# Fitting an antibody to the strands and loops of a UPF0235 protein

An arginine stands out on a beta strand of the bacterial UPF0235 protein BM485_17395, our target. Its side chain offers a binder both a positive charge and a long surface to lie against. The binder is an antibody Fv, made of heavy and light variable domains.

Target sequence: MSFMEAVSDRSVALALYIQPKSSKNTVCGLHGNELKIALTAPPVEGKANKAVIAYLAKLFGVTKSSVTIISGRQSRHKRCLVDGIGIEQAEKILEGRSQSDEGKK

Starting binder: VH: QVELVQSGAEVKKPGESLKISCKGSGYTFPHYRYGWVRQAPGKGLEWMGEIDPEHGVTEYSPSFQGQVTISADKSISTAYLQWSSLKASDTAMYYCARTEGLRAFYLYWGQGTLVTVSS VL: DIALTQPASVSGSPGQSITISCTGTSSGDFVMVLVSWYQQHPGKAPKLMIYEVNKRASGVSNRFSGSKSGNTASLTISGLQAEDEADYYCSSDVKNLGIYVFGGGTKLTVL

Co-folded model of the target and the binder:
């Protein structure tokens, strides 16, 4: 997956395109070479970034402290580090998802 | 082979503008991010900022926010560092460097551009 | 202020092991994340030695190793050699600030 790289056997880096003020929190597929994520949070840096961290933690089953925004804090184009999950498991979780899946559990 | 070639040394006076360049070759330029690093004579490395040409995203160190402009021209595989009004304290070596993948480190470095600002 | 603190200088004899520390400012939410180490010989551009805390860059001797404990990272050089004499800089992303920081640098002298 072009938007995700192994950093270790227990951590991954992600390239994200964030769409704030959406109707729900969900993985929307690809936007270019980035994983598109829709979030309900408003496009205010503090709130949008907290929502990204919280969503990724829930999605990958890790703590919020395991998620780091490493670039793009003030941009829709963000790079994030996720500790506590390897690339094989992260791919499996993303393959089990479709657009608008946040509300379907 | 990955190569970053920077523009030549500059001698300027305070108050003048300047734009220095970093041209990448041997790879697809917009797929990577480019950092600018300052080193004043006899001093350490200072990260100034980074640009993602593909997405048009620029990050600045708080120390350099509003002091310089980082830009890129994808059509000629070139990143830029620019001052609108140079100061004597801008005298330094300036390096460009390329990230590797999504990671947060600089593997490939340009040769540096020496900028001297004196009256 | 955001800073990575390194000793100004360290020295060792050929064959010895030395360690260079890199400590982040402890105030606020400021935490080191992905630590790298760069070597710089006089008149040359920096060279990446260690990335992502403990990984050696391609072609870097296994005499170089990295570690991190809390907000302090360490570069260890074992079997010290004359060519290791250089300046060494740590660097890190700062958690959730979207910025990258270099340490002040450490001059390594091989006696």
């Amino acid at each position: 997956m072009s938007f995700m790289e192994a950093v270790s056997d227990r951590s991954v880096a992600l390239a994200l395109y964030i769409q704030p003020k959406s109707s729900k929190n969900t993985v929307c597929g690809l936007h270019g070479n980035e994983l598109k994520i829709a979030l309900t949070a408003p496009p205010v840096e503090g709130k949008a970034n907290k929502a990204v961290i919280a969503y990724l933690a829930k999605l990958f089953g890790v703590t919020k402290s395991s998620v780091t925004i490493i670039s793009g804090r003030q941009s829709r184009h963000k790079r994030c580090l996720v500790d506590g999950i390897g690339i094989e498991q992260a791919e499996k979780i993303l393959e089990g998802r479709s657009q608008s899946d946040e509300g379907k559990k | 082979q990955v190569e970053l070639v920077q523009s030549g040394a500059e001698v300027k006076k305070p108050g003048e503008s300047l734009k220095i360049s970093c041209k990448g070759s041997g790879y697809t330029f917009p797929h990577y991010r480019y950092g600018w690093v300052r080193q004043a004579p006899g001093k350490g490395l200072e990260w100034m900022g980074e640009i993602d040409p593909e997405h048009g995203v620029t990050e600045y160190s708080p120390s350099f926010q509003g002091q310089v402009t980082i830009s890129a021209d994808k059509s000629i595989s070139t990143a830029y560092l620019q001052w609108s009004s140079l100061k004597a304290s801008d005298t330094a070596m300036y390096y460009c460097a390329r990230t590797e993948g999504l990671r947060a480190f600089y593997l490939y470095w340009g040769q540096g551009t020496l900028v001297t600002v004196s009256s | 202020d955001i800073a990575l603190t390194q000793p100004a200088s360290v020295s060792g004899s050929p064959g010895q092991s030395i360690t260079i520390s890199c400590t982040g400012t402890s105030s606020g939410d400021f935490v080191m994340v992905l630590v790298s180490w760069y070597q710089q010989h006089p008149g040359k551009a920096p060279k990446l030695m260690i990335y992502e805390v403990n990984k050696r860059a391609s072609g870097v001797s296994n005499r170089f190793s990295g570690s991190k404990s809390g907000n302090t990272a360490s570069l260890t050089i074992s079997g010290l050699q004359a060519e290791d004499e250089a300046d060494y800089y740590c660097s890190s992303d700062v958690k959730n600030l979207g910025i990258y920081v270099f340490g002040g640098g450490t001059k390594l002298t091989v006696l």

Every structure and outcome here reflects a computed view of the interface, not a laboratory measurement. Binder residues carry H: for the heavy chain or L: for the light chain and are numbered sequentially along each. Unprefixed residues, such as that arginine, R79, belong to the target. Each step mutates the incumbent, meaning the best design so far, which is replaced only when surpassed.

## 1. Position L:96

If N to Y at position L:96 is made, binding is likely to be much poorer. The asparagine, in CDR-L3, hydrogen-bonds to the backbone of I69, while its own backbone bonds to R73. With tyrosine, no reliable binding arrangement emerges. The ring may not fit so close to the target's main chain.

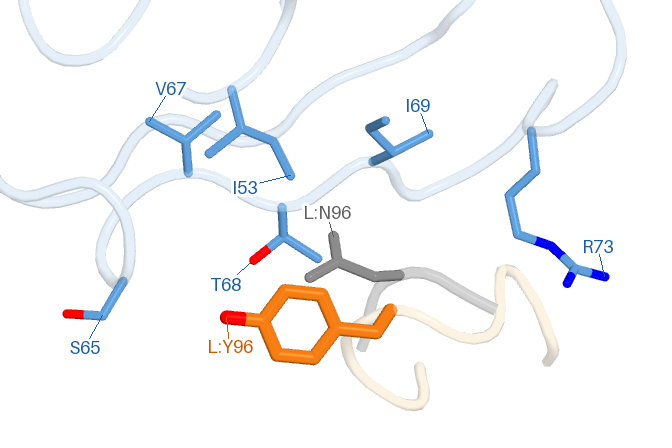
N to Y at position L:96, with the old side chain gray, the new one orange, and target residues including I69 and R73 blue. The close-ups each come from a single predicted structure, whose polar contacts are dashed; the description keeps to bonds found in a majority of the models.

## 2. Positions H:59 and L:96

With E to H at position H:59 and N to S at position L:96, the complex is expected to form far less readily. The glutamate, in CDR-H2, bonds to the backbone of G72, so both original side chains engage the target's main chain. The mutant cannot be placed with confidence, and the blame cannot be divided.

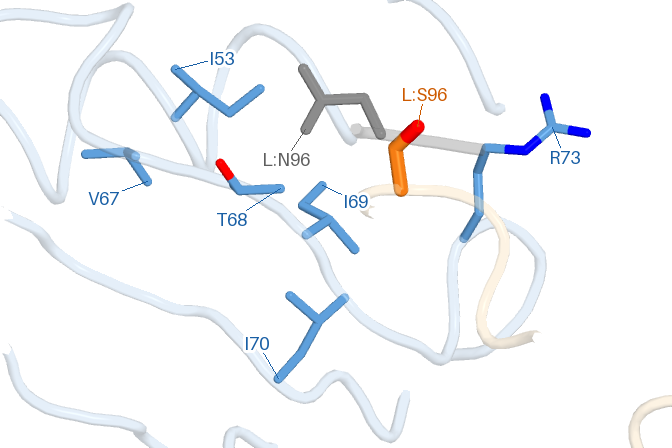
N to S at position L:96, near target T68, I69 and R73.

## 3. Positions H:33 and H:59

If R to D at position H:33 and E to L at position H:59 go ahead, the incumbent is predicted to remain the better binder by far. H:R33, in CDR-H1, lies against the like-charged R79, so an acid looks attractive there. Leucine, however, cannot keep the bond to G72. The modelled complex is too uncertain to show what goes amiss.

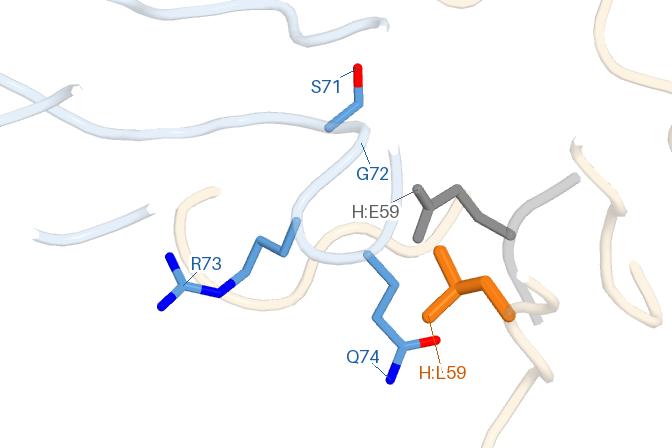
E to L at position H:59, beside target S71, G72 and R73.

## 4. Positions H:29 and L:98

F to S at position H:29, together with G to S at position L:98, is computed to be strongly favorable for binding. The glycine in CDR-L3 only grazes the target, whereas serine rests on S71 and bonds to the backbones of G72 and R73. In CDR-H1, position H:29 goes from no lasting contact to brushing E5.

Nearby, H:P30 settles against N33 and H:H31 bonds to the backbones of S2 and N33, although H:R103 loses its links to E5 and A6. The new light-chain hydroxyl, a repositioned CDR-H1, or both may explain the gain. Both mutations carry forward.

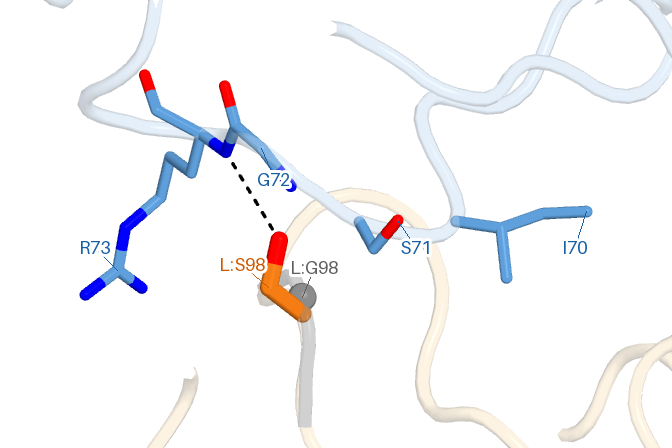
G to S at position L:98, with target S71, G72 and R73.

## 5. Position L:96

For N to L at position L:96, the prediction is greatly weakened binding. Asparagine's hydrogen bonds to the I69 backbone disappear, and leucine merely skims I53 and T68. L:V33 and L:K95 also lose contacts with T68. Since leucine is close to asparagine in size, this position probably depends on the polar amide or the loop shape it supports.

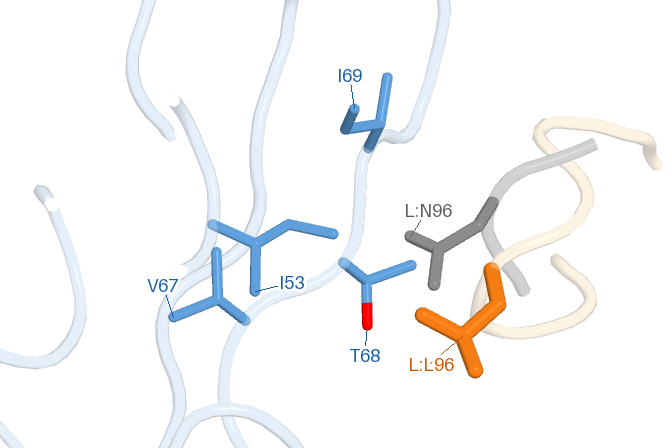
N to L at position L:96, among target I53, T68 and I69.

## 6. Position L:93

D to L at position L:93 is predicted to strengthen binding. This CDR-L3 aspartate hardly reaches I70, while leucine packs against it, plausibly giving a hydrophobic side chain a more suitable partner than a charge. L:S98 gains bonds to R73 and the I69 backbone, and H:R103 to the V7 backbone. Some T68 contacts go, as does the side-chain bond from L:N96 to I69, so that bond alone is unlikely to explain the asparagine's value. The mutation joins the incumbent.

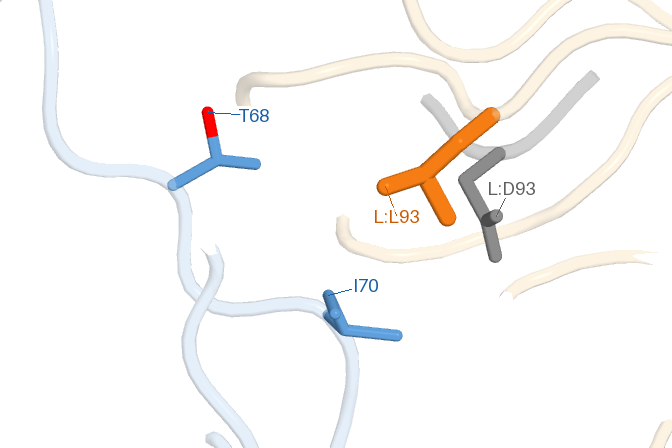
D to L at position L:93, beside target T68 and I70.

## 7. Positions H:29 and H:59

If S to T at position H:29 and E to L at position H:59 are made, binding is likely to be comparable. The serine's bond to E5 vanishes, along with the glutamate's contacts with S71, G72 and R73. H:R103 regains its salt bridge to E5, but the contacts do not fully explain why these losses are tolerated. The incumbent stays.

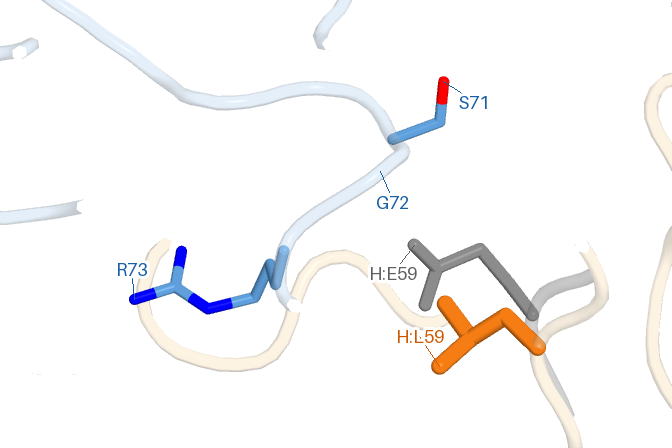
E to L at position H:59, facing target S71, G72 and R73.

## 8. Positions H:55 and H:102

With H to D at position H:55 and L to Q at position H:102, the complex is expected to form much less readily. The aspartate, in CDR-H2, keeps contact with H77 and forms a salt bridge with R79, but approaches the negative E34. In CDR-H3, leucine lies across M4, E5, A13, L14, A15 and R79. Glutamine bonds to the backbones of F3 and A15 but gives up M4, L14 and R79. Charge repulsion and lost hydrophobic packing may both contribute.

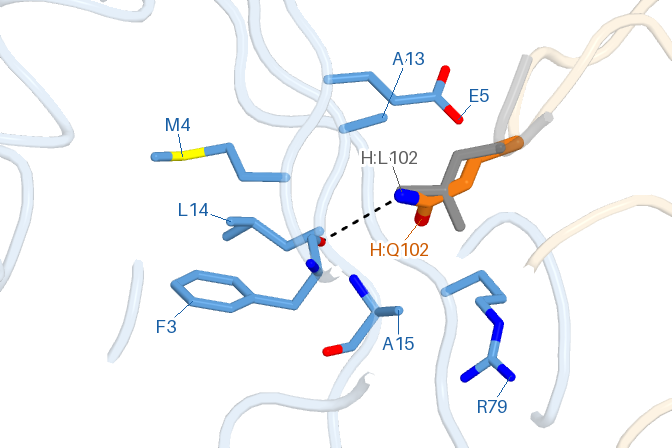
L to Q at position H:102, amid target F3, M4, L14 and A15.

## 9. Positions H:57 and L:95

Against V to T at position H:57 and K to S at position L:95, the incumbent is predicted to be the better binder. In CDR-H2, threonine trades valine's packing on S75 and H77 for a hydrogen bond to S75. In CDR-L3, serine lacks lysine's reach to T68 and the S65 backbone. The new bond apparently does not repay the losses.

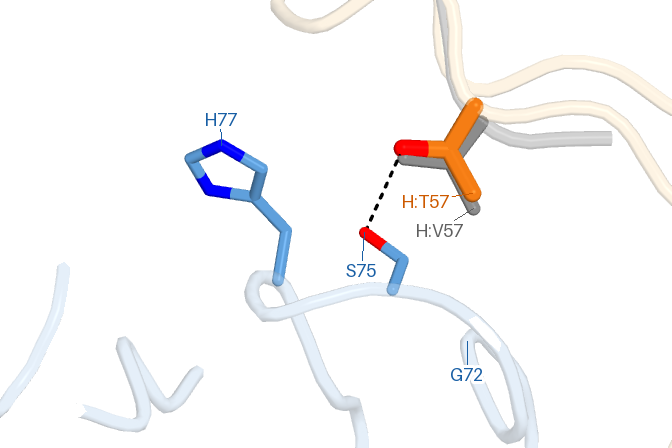
V to T at position H:57, beside target S75 and H77.

## 10. Positions L:52 and L:93

E to N at position L:52, with L to H at position L:93, is computed to be unfavorable for binding. In CDR-L2, packing on V7 fades to a light touch, and both L:K55 and H:R103 lose their bonds to the V7 backbone. Histidine still lies against I70. The cost could come from the loosening around V7 or from histidine's greater polarity.

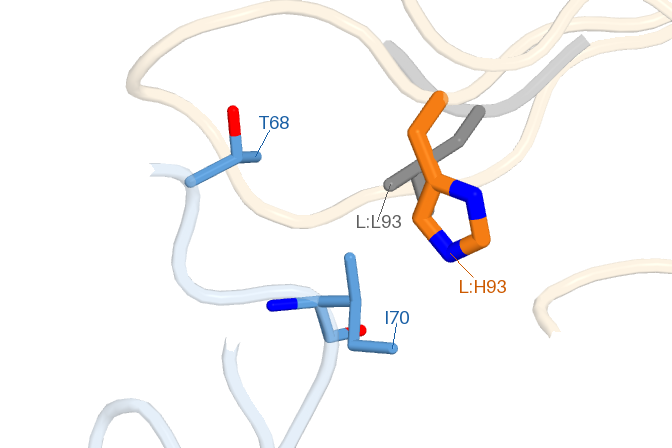
L to H at position L:93, with target T68 and I70.

## 11. Positions H:33 and L:33

For R to Y at position H:33 and V to I at position L:33, the prediction is improved binding. Tyrosine lies against R79, which the binder's arginine by now only grazes. R79 also switches its salt bridge from H:D52 to H:E50 and bonds to the backbones of H:L102 and H:R103. A neutral aromatic ring plausibly suits it better than another positive charge.

In CDR-L1, isoleucine reaches T68, where valine has no stable contact. Either mutation could account for the gain, and both carry forward.

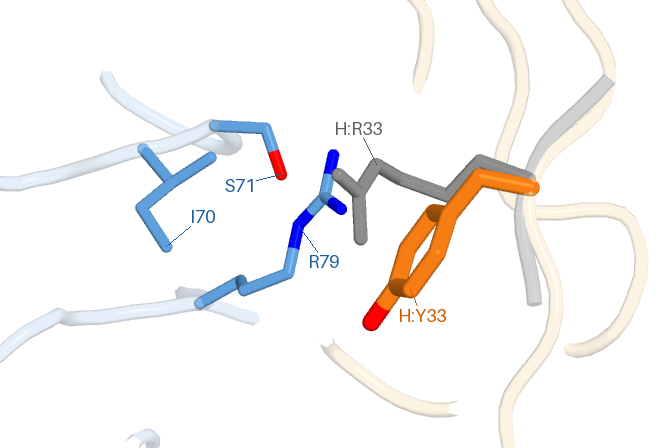
R to Y at position H:33, near target I70, S71 and R79.

## 12. Positions H:102 and L:98

L to S at position H:102, with S to W at position L:98, is predicted to weaken binding. The new serine bonds to E5 but leaves M4, A13, L14 and A15. Tryptophan forfeits the bonds to I69 and R73 and finds no lasting replacement. One side chain may be too small for its site and the other too large.

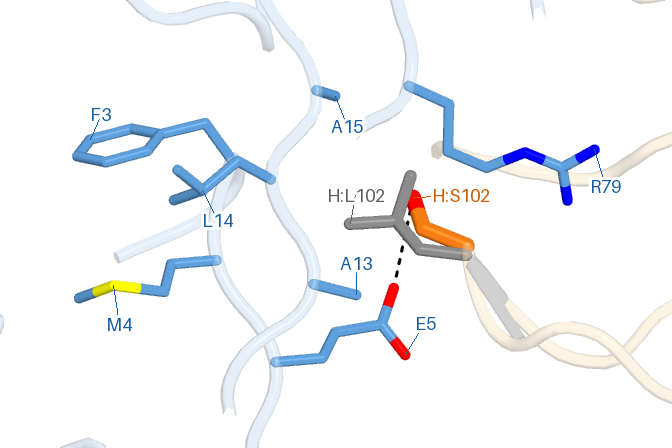
L to S at position H:102, among target M4, E5, A15 and R79.

## 13. Positions H:55 and L:32

If H to Y at position H:55 and M to L at position L:32 are made, binding is likely to be similar. Tyrosine preserves histidine's packing on E34 and H77 and adds a hydrogen bond to E34. Neither residue at L:32, in CDR-L1, holds a contact. An extra bond need not bring a gain, and the incumbent remains.

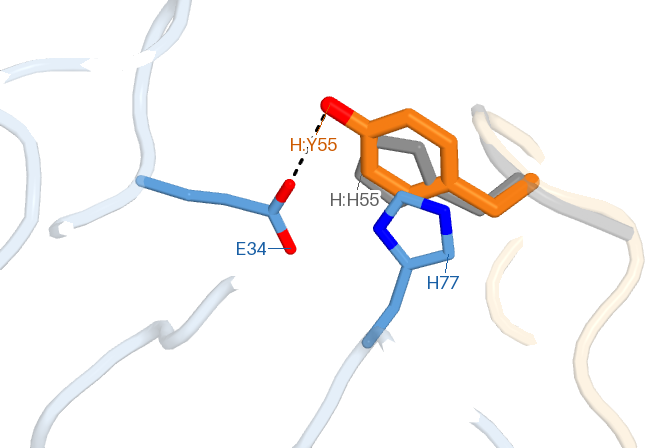
H to Y at position H:55, beside target E34 and H77.

## 14. Positions H:101 and H:102

With G to Y at position H:101 and L to F at position H:102, the complex is expected to form far less readily. Glycine only brushes E5, whereas tyrosine meets A15. Phenylalanine keeps most of leucine's packing, adding F3 and dropping R79. Meanwhile, H:P30 and H:H31 lose their hold on N33 and S2, suggesting that a bulkier CDR-H3 displaces CDR-H1.

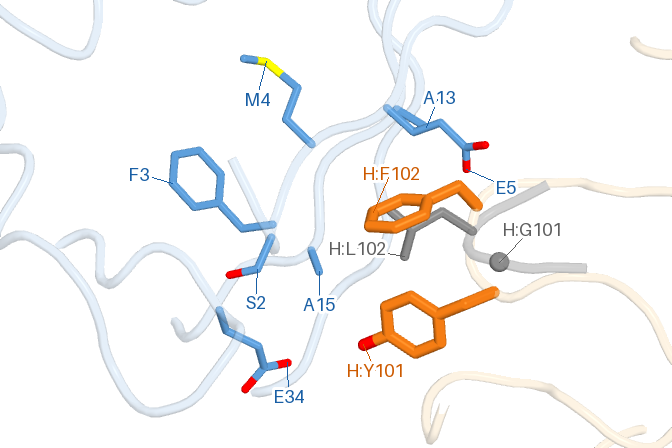
G to Y at position H:101 and L to F at position H:102, with target S2, F3, M4 and A15.

## 15. Position L:97

If L to E at position L:97 goes ahead, the mutant is predicted to match the incumbent as a binder. Both side chains at this CDR-L3 position only skim R73. No salt bridge appears despite the opposite charges, and L:S98 loses its bond to R73. The mutation is not kept.

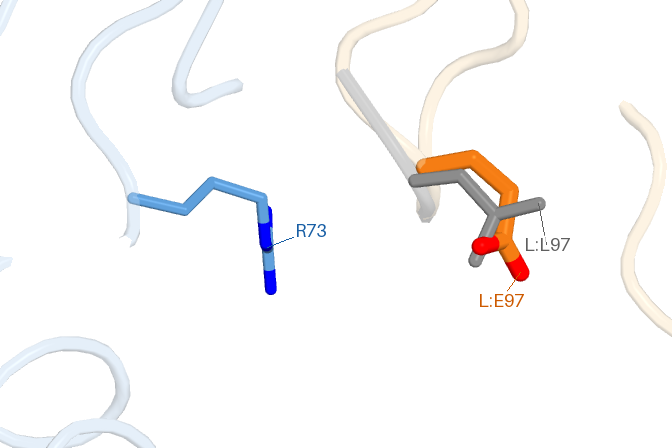
L to E at position L:97, near target R73.

## 16. Positions L:53 and L:97

V to A at position L:53, with L to E at position L:97, has no appreciable computed effect on binding. Position L:53, in CDR-L2, makes no stable contact before or after, and the glutamate again just brushes R73. Both positions appear peripheral, and the incumbent stands.

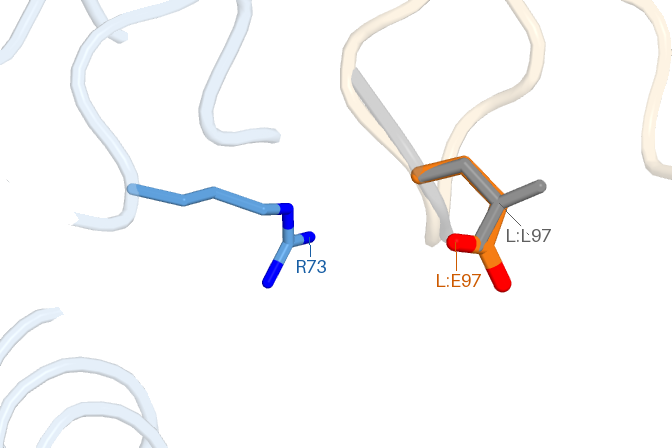
L to E at position L:97, alongside target R73.

## 17. Positions H:29 and H:102

For S to T at position H:29 and L to F at position H:102, the prediction is weakened binding. Threonine loses serine's faint contact with E5. Phenylalanine gains F3 but leaves L14, and H:P30 again parts from N33. The same threonine is tolerated in step 7, which casts suspicion on the ring, although neither mutation is tested alone.

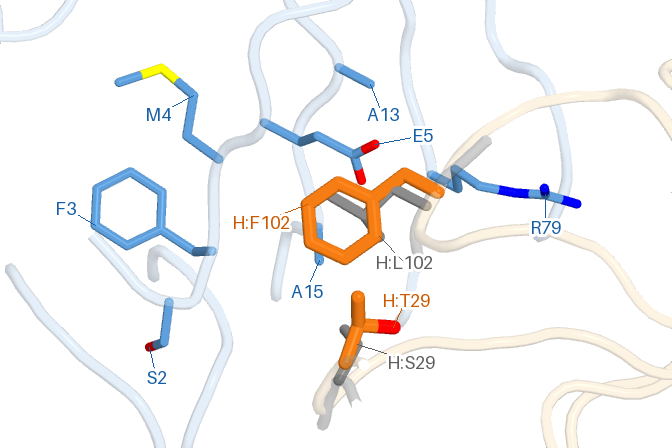
S to T at position H:29 and L to F at position H:102, with target F3, M4, E5 and R79.

## What this target wants from a binder

The best design comes from step 11 and is predicted to bind far better than the start. It carries H:S29, H:Y33, L:I33, L:L93 and L:S98, and its interface is modelled with confidence.

Final binder: VH: QVELVQSGAEVKKPGESLKISCKGSGYTSPHYYYGWVRQAPGKGLEWMGEIDPEHGVTEYSPSFQGQVTISADKSISTAYLQWSSLKASDTAMYYCARTEGLRAFYLYWGQGTLVTVSS VL: DIALTQPASVSGSPGQSITISCTGTSSGDFVMILVSWYQQHPGKAPKLMIYEVNKRASGVSNRFSGSKSGNTASLTISGLQAEDEADYYCSSLVKNLSIYVFGGGTKLTVL

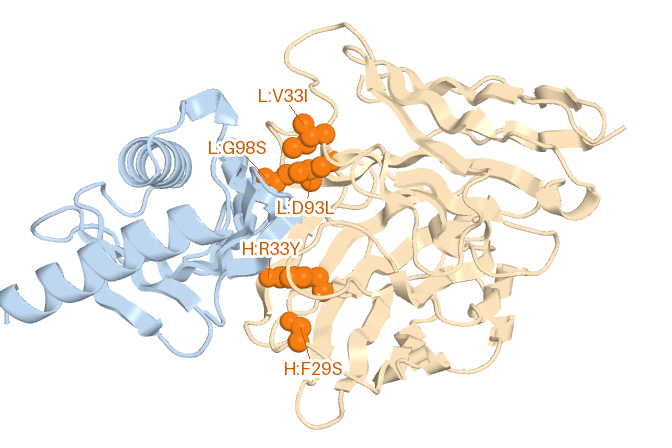
The whole final complex, with the target pale blue, the binder pale orange, and side chains that differ from the start as orange spheres.

The predictions favor aliphatic side chains on the target's strands: leucine at H:102 across M4, A13, L14 and A15, leucine at L:93 against I70, and isoleucine at L:33 against T68. Around R79, they favor an aromatic ring at H:33 with the acid H:E50 nearby. Along I69 to R73, they favor small polar residues, asparagine at L:96 and serine at L:98. Serine at H:29 accompanies the hold of H:P30 and H:H31 on N33, while H:V57, L:K95 and the contacts around V7 appear worth preserving. Of these preferences, only those at L:93 and L:96 rest on single mutations.

The predictions argue against replacing L:N96 and, less directly, against polar or aromatic residues at H:102, bulk at H:101 or L:98, and an acid beside E34. Above all, they discourage giving up close-fitting hydrophobic contact merely to add a hydrogen bond.